The target was Excinuclease ABC subunit A: MIQSFRCKHTRLLFEGGYPPRFRGFKDTAIRKLTQLDAAQTLEFLRSPPGNQLGALKGDRKEQYSIRINSQFRLCFIWTNNGPTDVEIVDYHS

The starting nanobody, numbered sequentially along the chain, was: QVQLQESGGGLVQAGGSLRLSCAASGSTSSIVYAGWYRQAPGKQREFVAISSPSRILYAGSVKGRFTISRDNAKNTVYLQMNSLEPEDTAVYYCNVLQGGIEYWGQGTQVTVSA

All structures and binding effects here are a prediction model's presumably reasonable guesses, and none was measured.

## Round 1: R55P and G100F

Per the model, R55P in CDR2 with G100F in CDR3 probably impaired recognition severely. The binder's R55 had rested against target F14 and hydrogen-bonded to target T34, while the G100 backbone bonded to target S47. Proline cannot replace arginine's hydrogen bonding, but the variant had no reliable pose, and neither edit could be blamed alone.

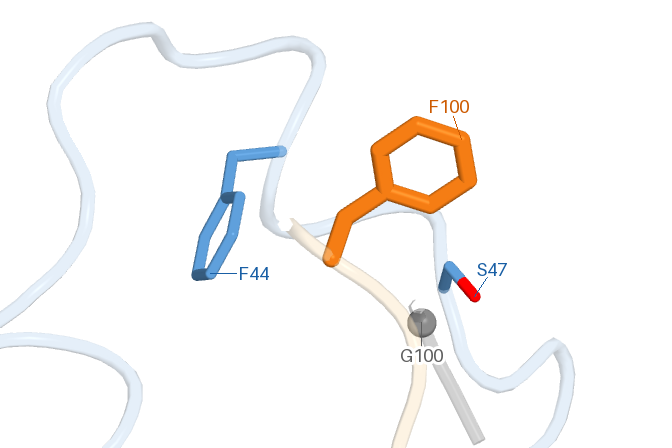
G100F near target F44 and S47, with the old side chain in gray, the new one in orange and target residues in blue. The close-ups each come from a single predicted structure, whose polar contacts are dashed; the text counts only contacts that most of the models share.

## Round 2: S54L and N95K

The change was S54L with N95K, and the predicted verdict was destabilizing for binding. In CDR2, S54 had touched target M1 and hydrogen-bonded to target D37; binder N95 had grazed target R31. The variant could not be placed confidently. Losing a polar partner for the aspartate, or putting lysine near arginine, may have hurt.

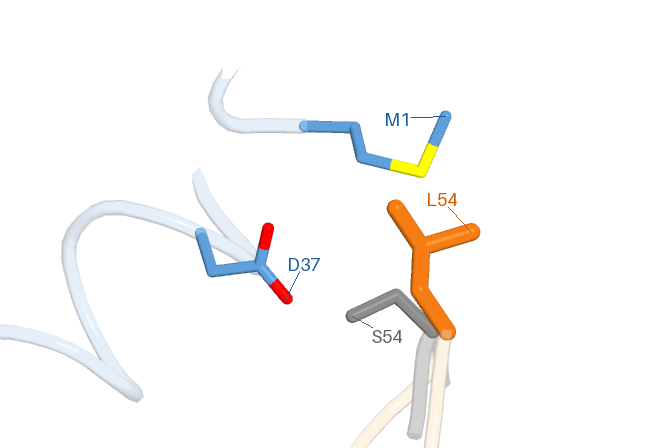
S54L laid onto the earlier pose, beside target M1 and D37.

## Round 3: S54R and I101G

For predicted binding, S54R with I101G was highly beneficial, and both edits entered the baseline. Binder R54 lay against target D37, giving up serine's hydrogen bond and its contact with target M1. Position 101 in CDR3 made no lasting contact either way. Positive charge beside the aspartate plausibly helped, though glycine could also have changed the loop's flexibility.

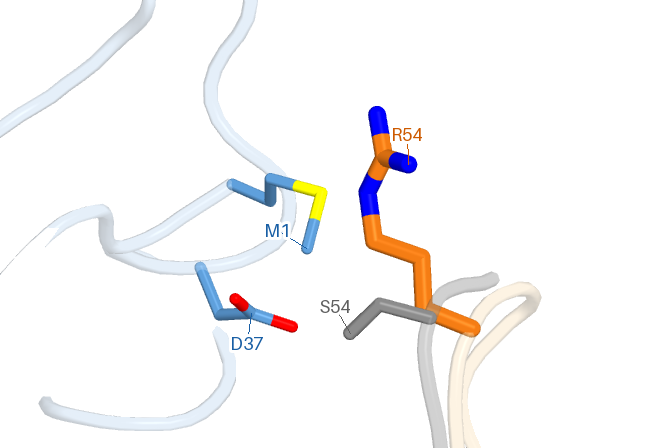
S54R beside target M1 and D37.

## Round 4: L97R and G99S

With L97R and G99S in CDR3, predicted binding deteriorated sharply relative to the baseline, which was kept. Binder L97 had lacked a steady contact, whereas R97 leaned on target F44 and hydrogen-bonded to the target backbone at F44 and S47. Binder position 99 stayed unengaged. These contacts did not explain the loss.

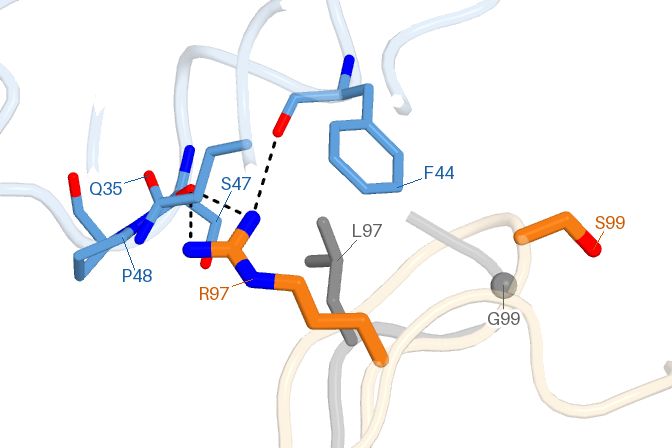
L97R and G99S near target Q35, F44, S47 and P48, with the old binder laid onto the new pose.

## Round 5: L97R and Q98M

According to the model, L97R with its CDR3 neighbor Q98M probably weakened recognition greatly. Binder R97 bonded to the backbone of target A38, while position 98 found no consistent partner. The pose shifted, bringing binder Y37 onto target P48 and taking binder R55 off target F14, perhaps a poor trade.

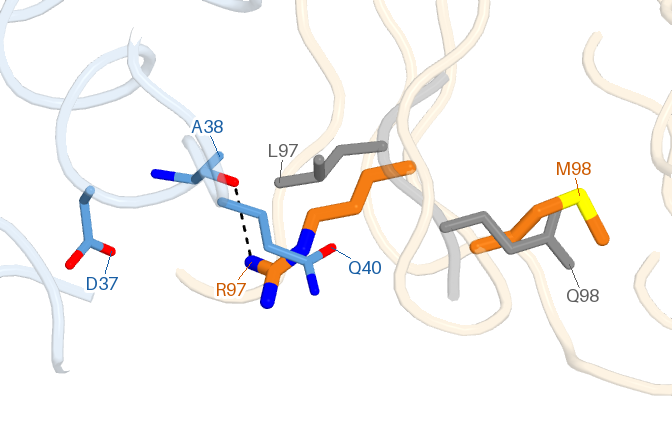
L97R and Q98M near target D37, A38 and Q40, with the old binder laid onto the new pose.

## Round 6: T28S and L97R

For T28S with L97R, the computed verdict was strongly destabilizing for binding. Position 28 in CDR1 had no steady contact before or after, and binder R97 only brushed target A39. Again the pose moved, with binder Y37 gaining target P48 and binder R55 losing its packing against target F14.

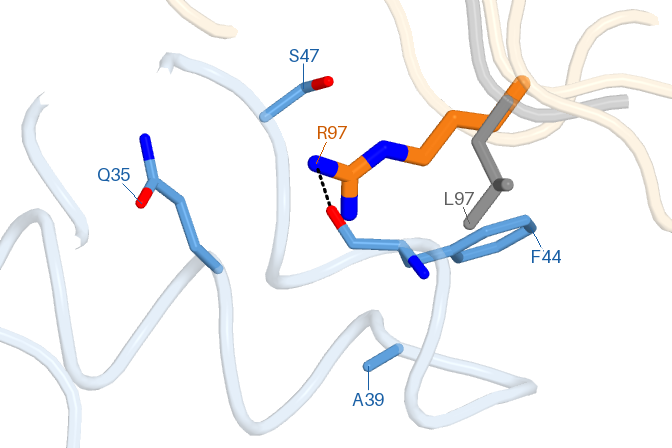
L97R near target Q35, A39, F44 and S47, with the old binder laid onto the new pose.

## Round 7: P53D and L97R

For modelled binding, P53D in CDR2 with L97R was very detrimental, so the round 3 design remained the baseline. Neither original residue had held a steady contact, and the variant gave no trustworthy pose from which to read a cause.

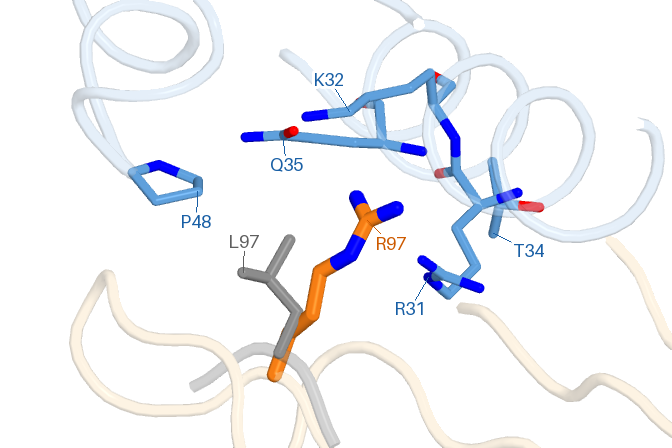
L97R laid onto the earlier pose, near target R31, Q35 and P48.

## Round 8: Y33H and I50Y

With Y33H in CDR1 and I50Y in CDR2, predicted binding fell below the baseline. Binder position 33 went from grazing target Q35 to resting on target A38. Binder I50 had touched target R31, whereas Y50 lay against target T34 and D37, hydrogen-bonding to the latter.

The pose shifted, and binder R55 exchanged its bond to target F14's backbone for one to target I2's backbone and a salt bridge with target D37. The new polar contacts apparently did not repay the rearrangement.

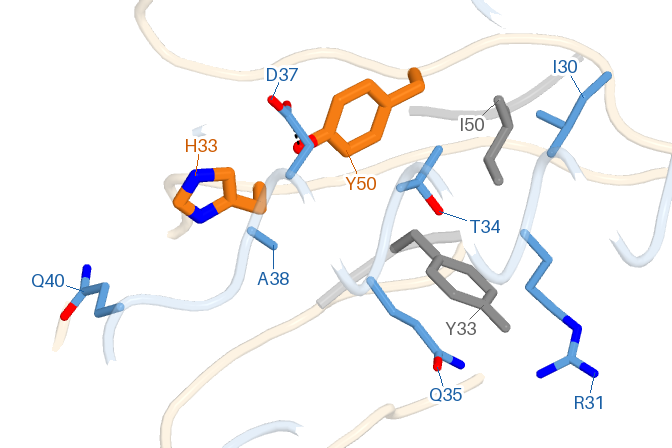
I50Y and Y33H near target R31, T34, Q35, D37 and A38.

## Round 9: P53D and Q98M

Per the model, P53D with Q98M probably enhanced recognition, and both were carried forward. Neither position contacted the target steadily before or after, so the effect was presumably indirect. Elsewhere, binder Y33 settled against target Q35, binder Y37 hydrogen-bonded to target R31, and the backbone of binder F47 bonded to target D27.

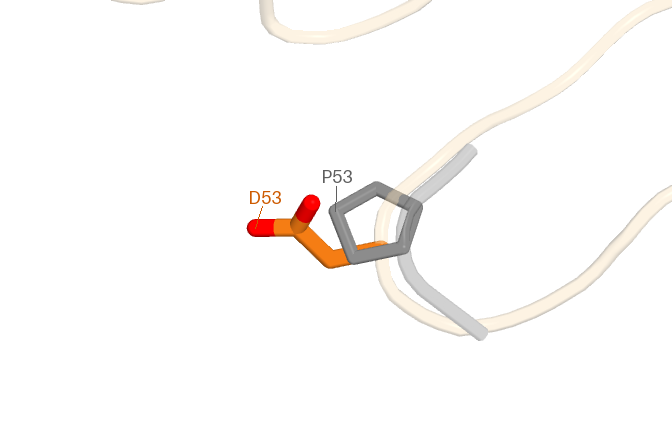
P53D, with no target residue close enough to be drawn.

## Round 10: R55Y and G100A

The edits were R55Y and G100A, and the prediction was a large destabilization of binding. Binder R55 had lain against target F14, hydrogen-bonding to its backbone and to target T34. Binder G100 had only skimmed target S47, P48 and P49. No dependable pose emerged, possibly because tyrosine could not reproduce arginine's bridging bonds.

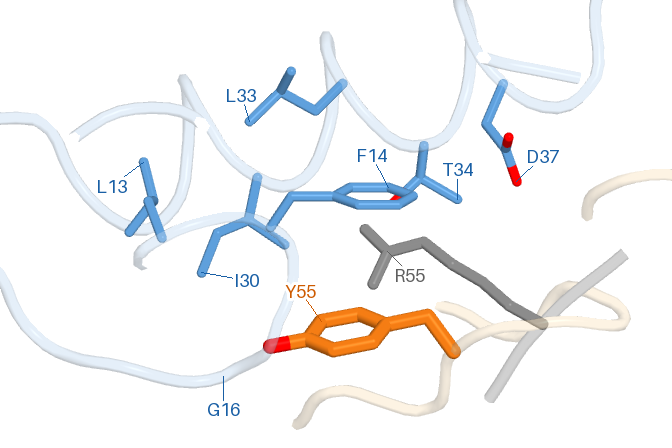
R55Y near target L13, F14, G16 and T34.

## Round 11: R55V and L57F

For predicted binding, R55V with L57F in CDR2 was severely detrimental, and the pose became uncertain. Valine lacks the reach and donors that binder R55 had used at target F14 and T34. Binder L57 had sat against target G16, where a bulkier ring might also have fitted poorly.

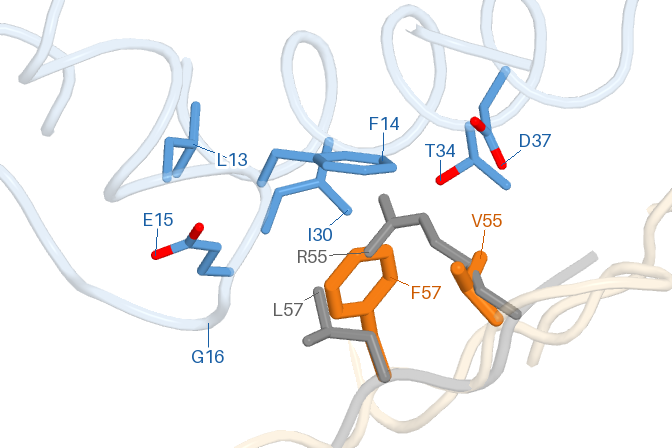
L57F and R55V near target F14, E15, G16 and T34.

## Round 12: R54K and G100Y

With R54K and G100Y, computed binding persisted about unchanged, and the baseline stayed. Binder K54 kept arginine's contacts with target M1, D37 and A38, suggesting that either long cation suited the site. Binder Y100 rested against target S47, which glycine had only brushed. This tolerance hinted that losing binder R55 had been the larger problem in rounds 1 and 10.

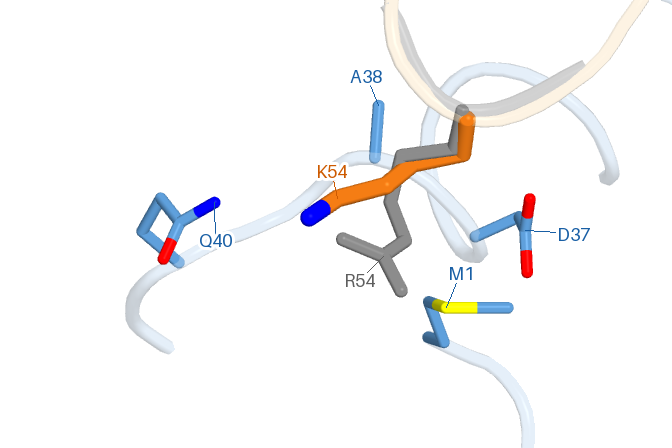
R54K beside target M1, D37, A38 and Q40.

## Round 13: I50M and S52Y

The model indicated that I50M with S52Y, both in CDR2, probably impaired recognition greatly. Binder M50 kept contact with target R31 and T34 but lost target I30. Binder S52 had grazed target T34 and A38; Y52 pressed against both and hydrogen-bonded to target D37. These contacts came in a different pose, suggesting that the original could not accommodate the pair.

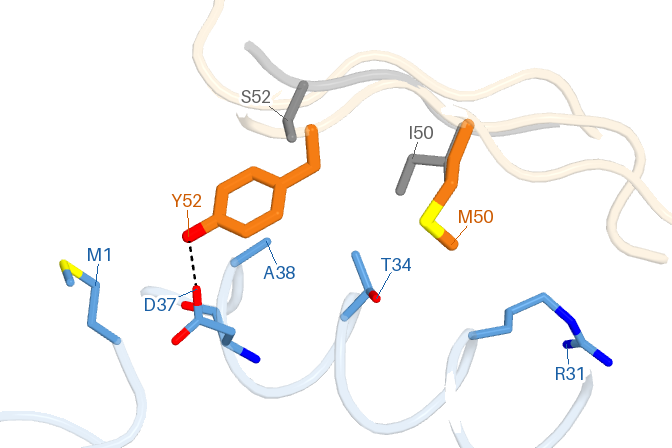
I50M and S52Y near target R31, T34, D37 and A38, with the old binder laid onto the new pose.

## Round 14: L97R and G99S

For L97R with G99S, the predicted verdict was stabilizing for binding, and both joined the baseline. Binder L97 had touched target Q35 and P48. R97 instead lay along target F44 and bonded to the target backbone at F44 and S47, while binder S99 brushed that phenylalanine.

Binder R45 and R54 gained salt bridges with target D27 and D37, respectively, and binder Y33 hydrogen-bonded to target Q35, although the hydrogen bonds gained in round 9 disappeared. The same pair had fared badly in round 4 with the same R97 contacts, so its benefit apparently depended on P53D, Q98M or both.

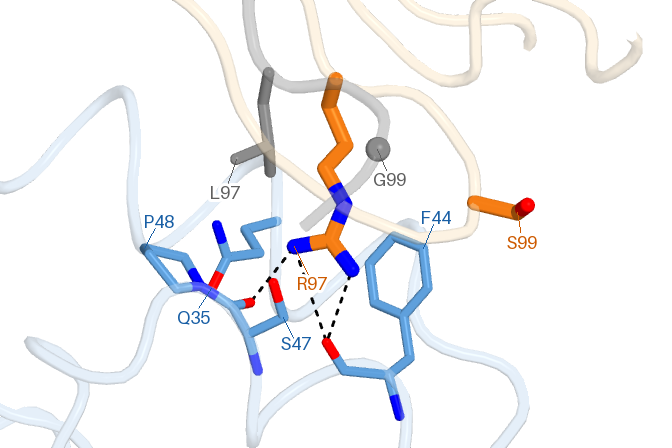
L97R and G99S near target Q35, F44, S47 and P48.

## Round 15: Y33N and L57Y

For modelled binding, Y33N with L57Y was highly detrimental, leaving no credible pose. Binder Y33 had covered target T34 and Q35 and bonded to the latter, while binder L57 touched target G16. Asparagine may have been too short, or the new tyrosine too bulky.

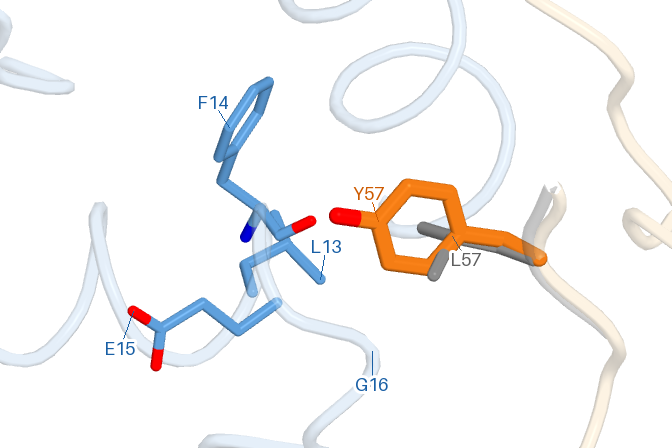
L57Y laid onto the earlier pose, near target L13, F14, E15 and G16.

## Round 16: Y33W and S99F

With Y33W and S99F, predicted binding deteriorated steeply from the baseline. Binder W33 still covered target T34 and Q35 and reached target R31, but tyrosine's hydrogen bond was gone. Binder F99, like serine, only grazed target F44. The missing hydroxyl was a plausible cause, though added bulk at either position could have contributed.

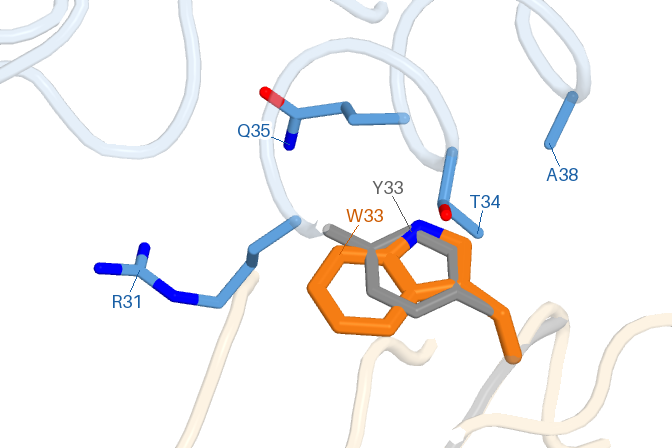
Y33W near target R31, T34, Q35 and A38.

## What the predictions favor

The best design came from round 14 and carried P53D, S54R, L97R, Q98M, G99S and I101G. It was predicted to bind far better than the start, with a confidently modelled interface.

Its sequence was: QVQLQESGGGLVQAGGSLRLSCAASGSTSSIVYAGWYRQAPGKQREFVAISSDRRILYAGSVKGRFTISRDNAKNTVYLQMNSLEPEDTAVYYCNVRMSGGEYWGQGTQVTVSA

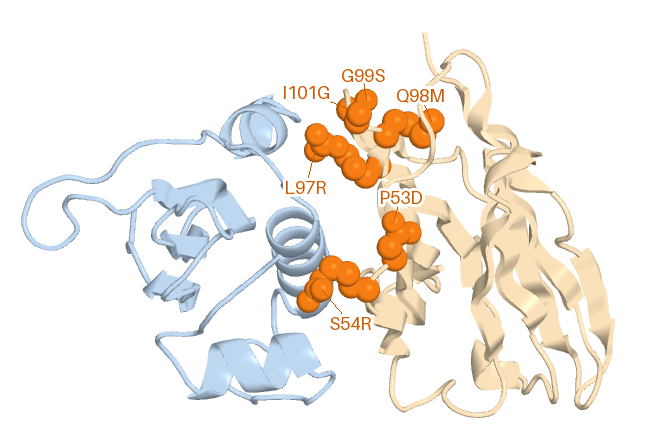
The whole final complex, with the target pale blue, the binder pale orange and side chains that differ from the start as orange spheres.

The predictions favored a long, positive side chain at binder position 54 beside target D37, arginine at 55 spanning target F14 and T34, and tyrosine at 33 against target T34 and Q35. Binder Y37, R45, F47, E102 and W104 covered the helical patch around target D27, I30 and R31 with aromatic packing and salt bridges. Arginine at binder position 97 supplied donors to the target backbone at F44 and S47, but was favored only with D53, M98 and S99 also in the binder.

The model disfavored variants that replaced binder R55 or Y33, or put aromatic rings at binder positions 50, 52 or 57, although these edits always came in pairs, leaving individual blame uncertain. It also disfavored every variant seen to move the pose, even those that gained hydrogen bonds.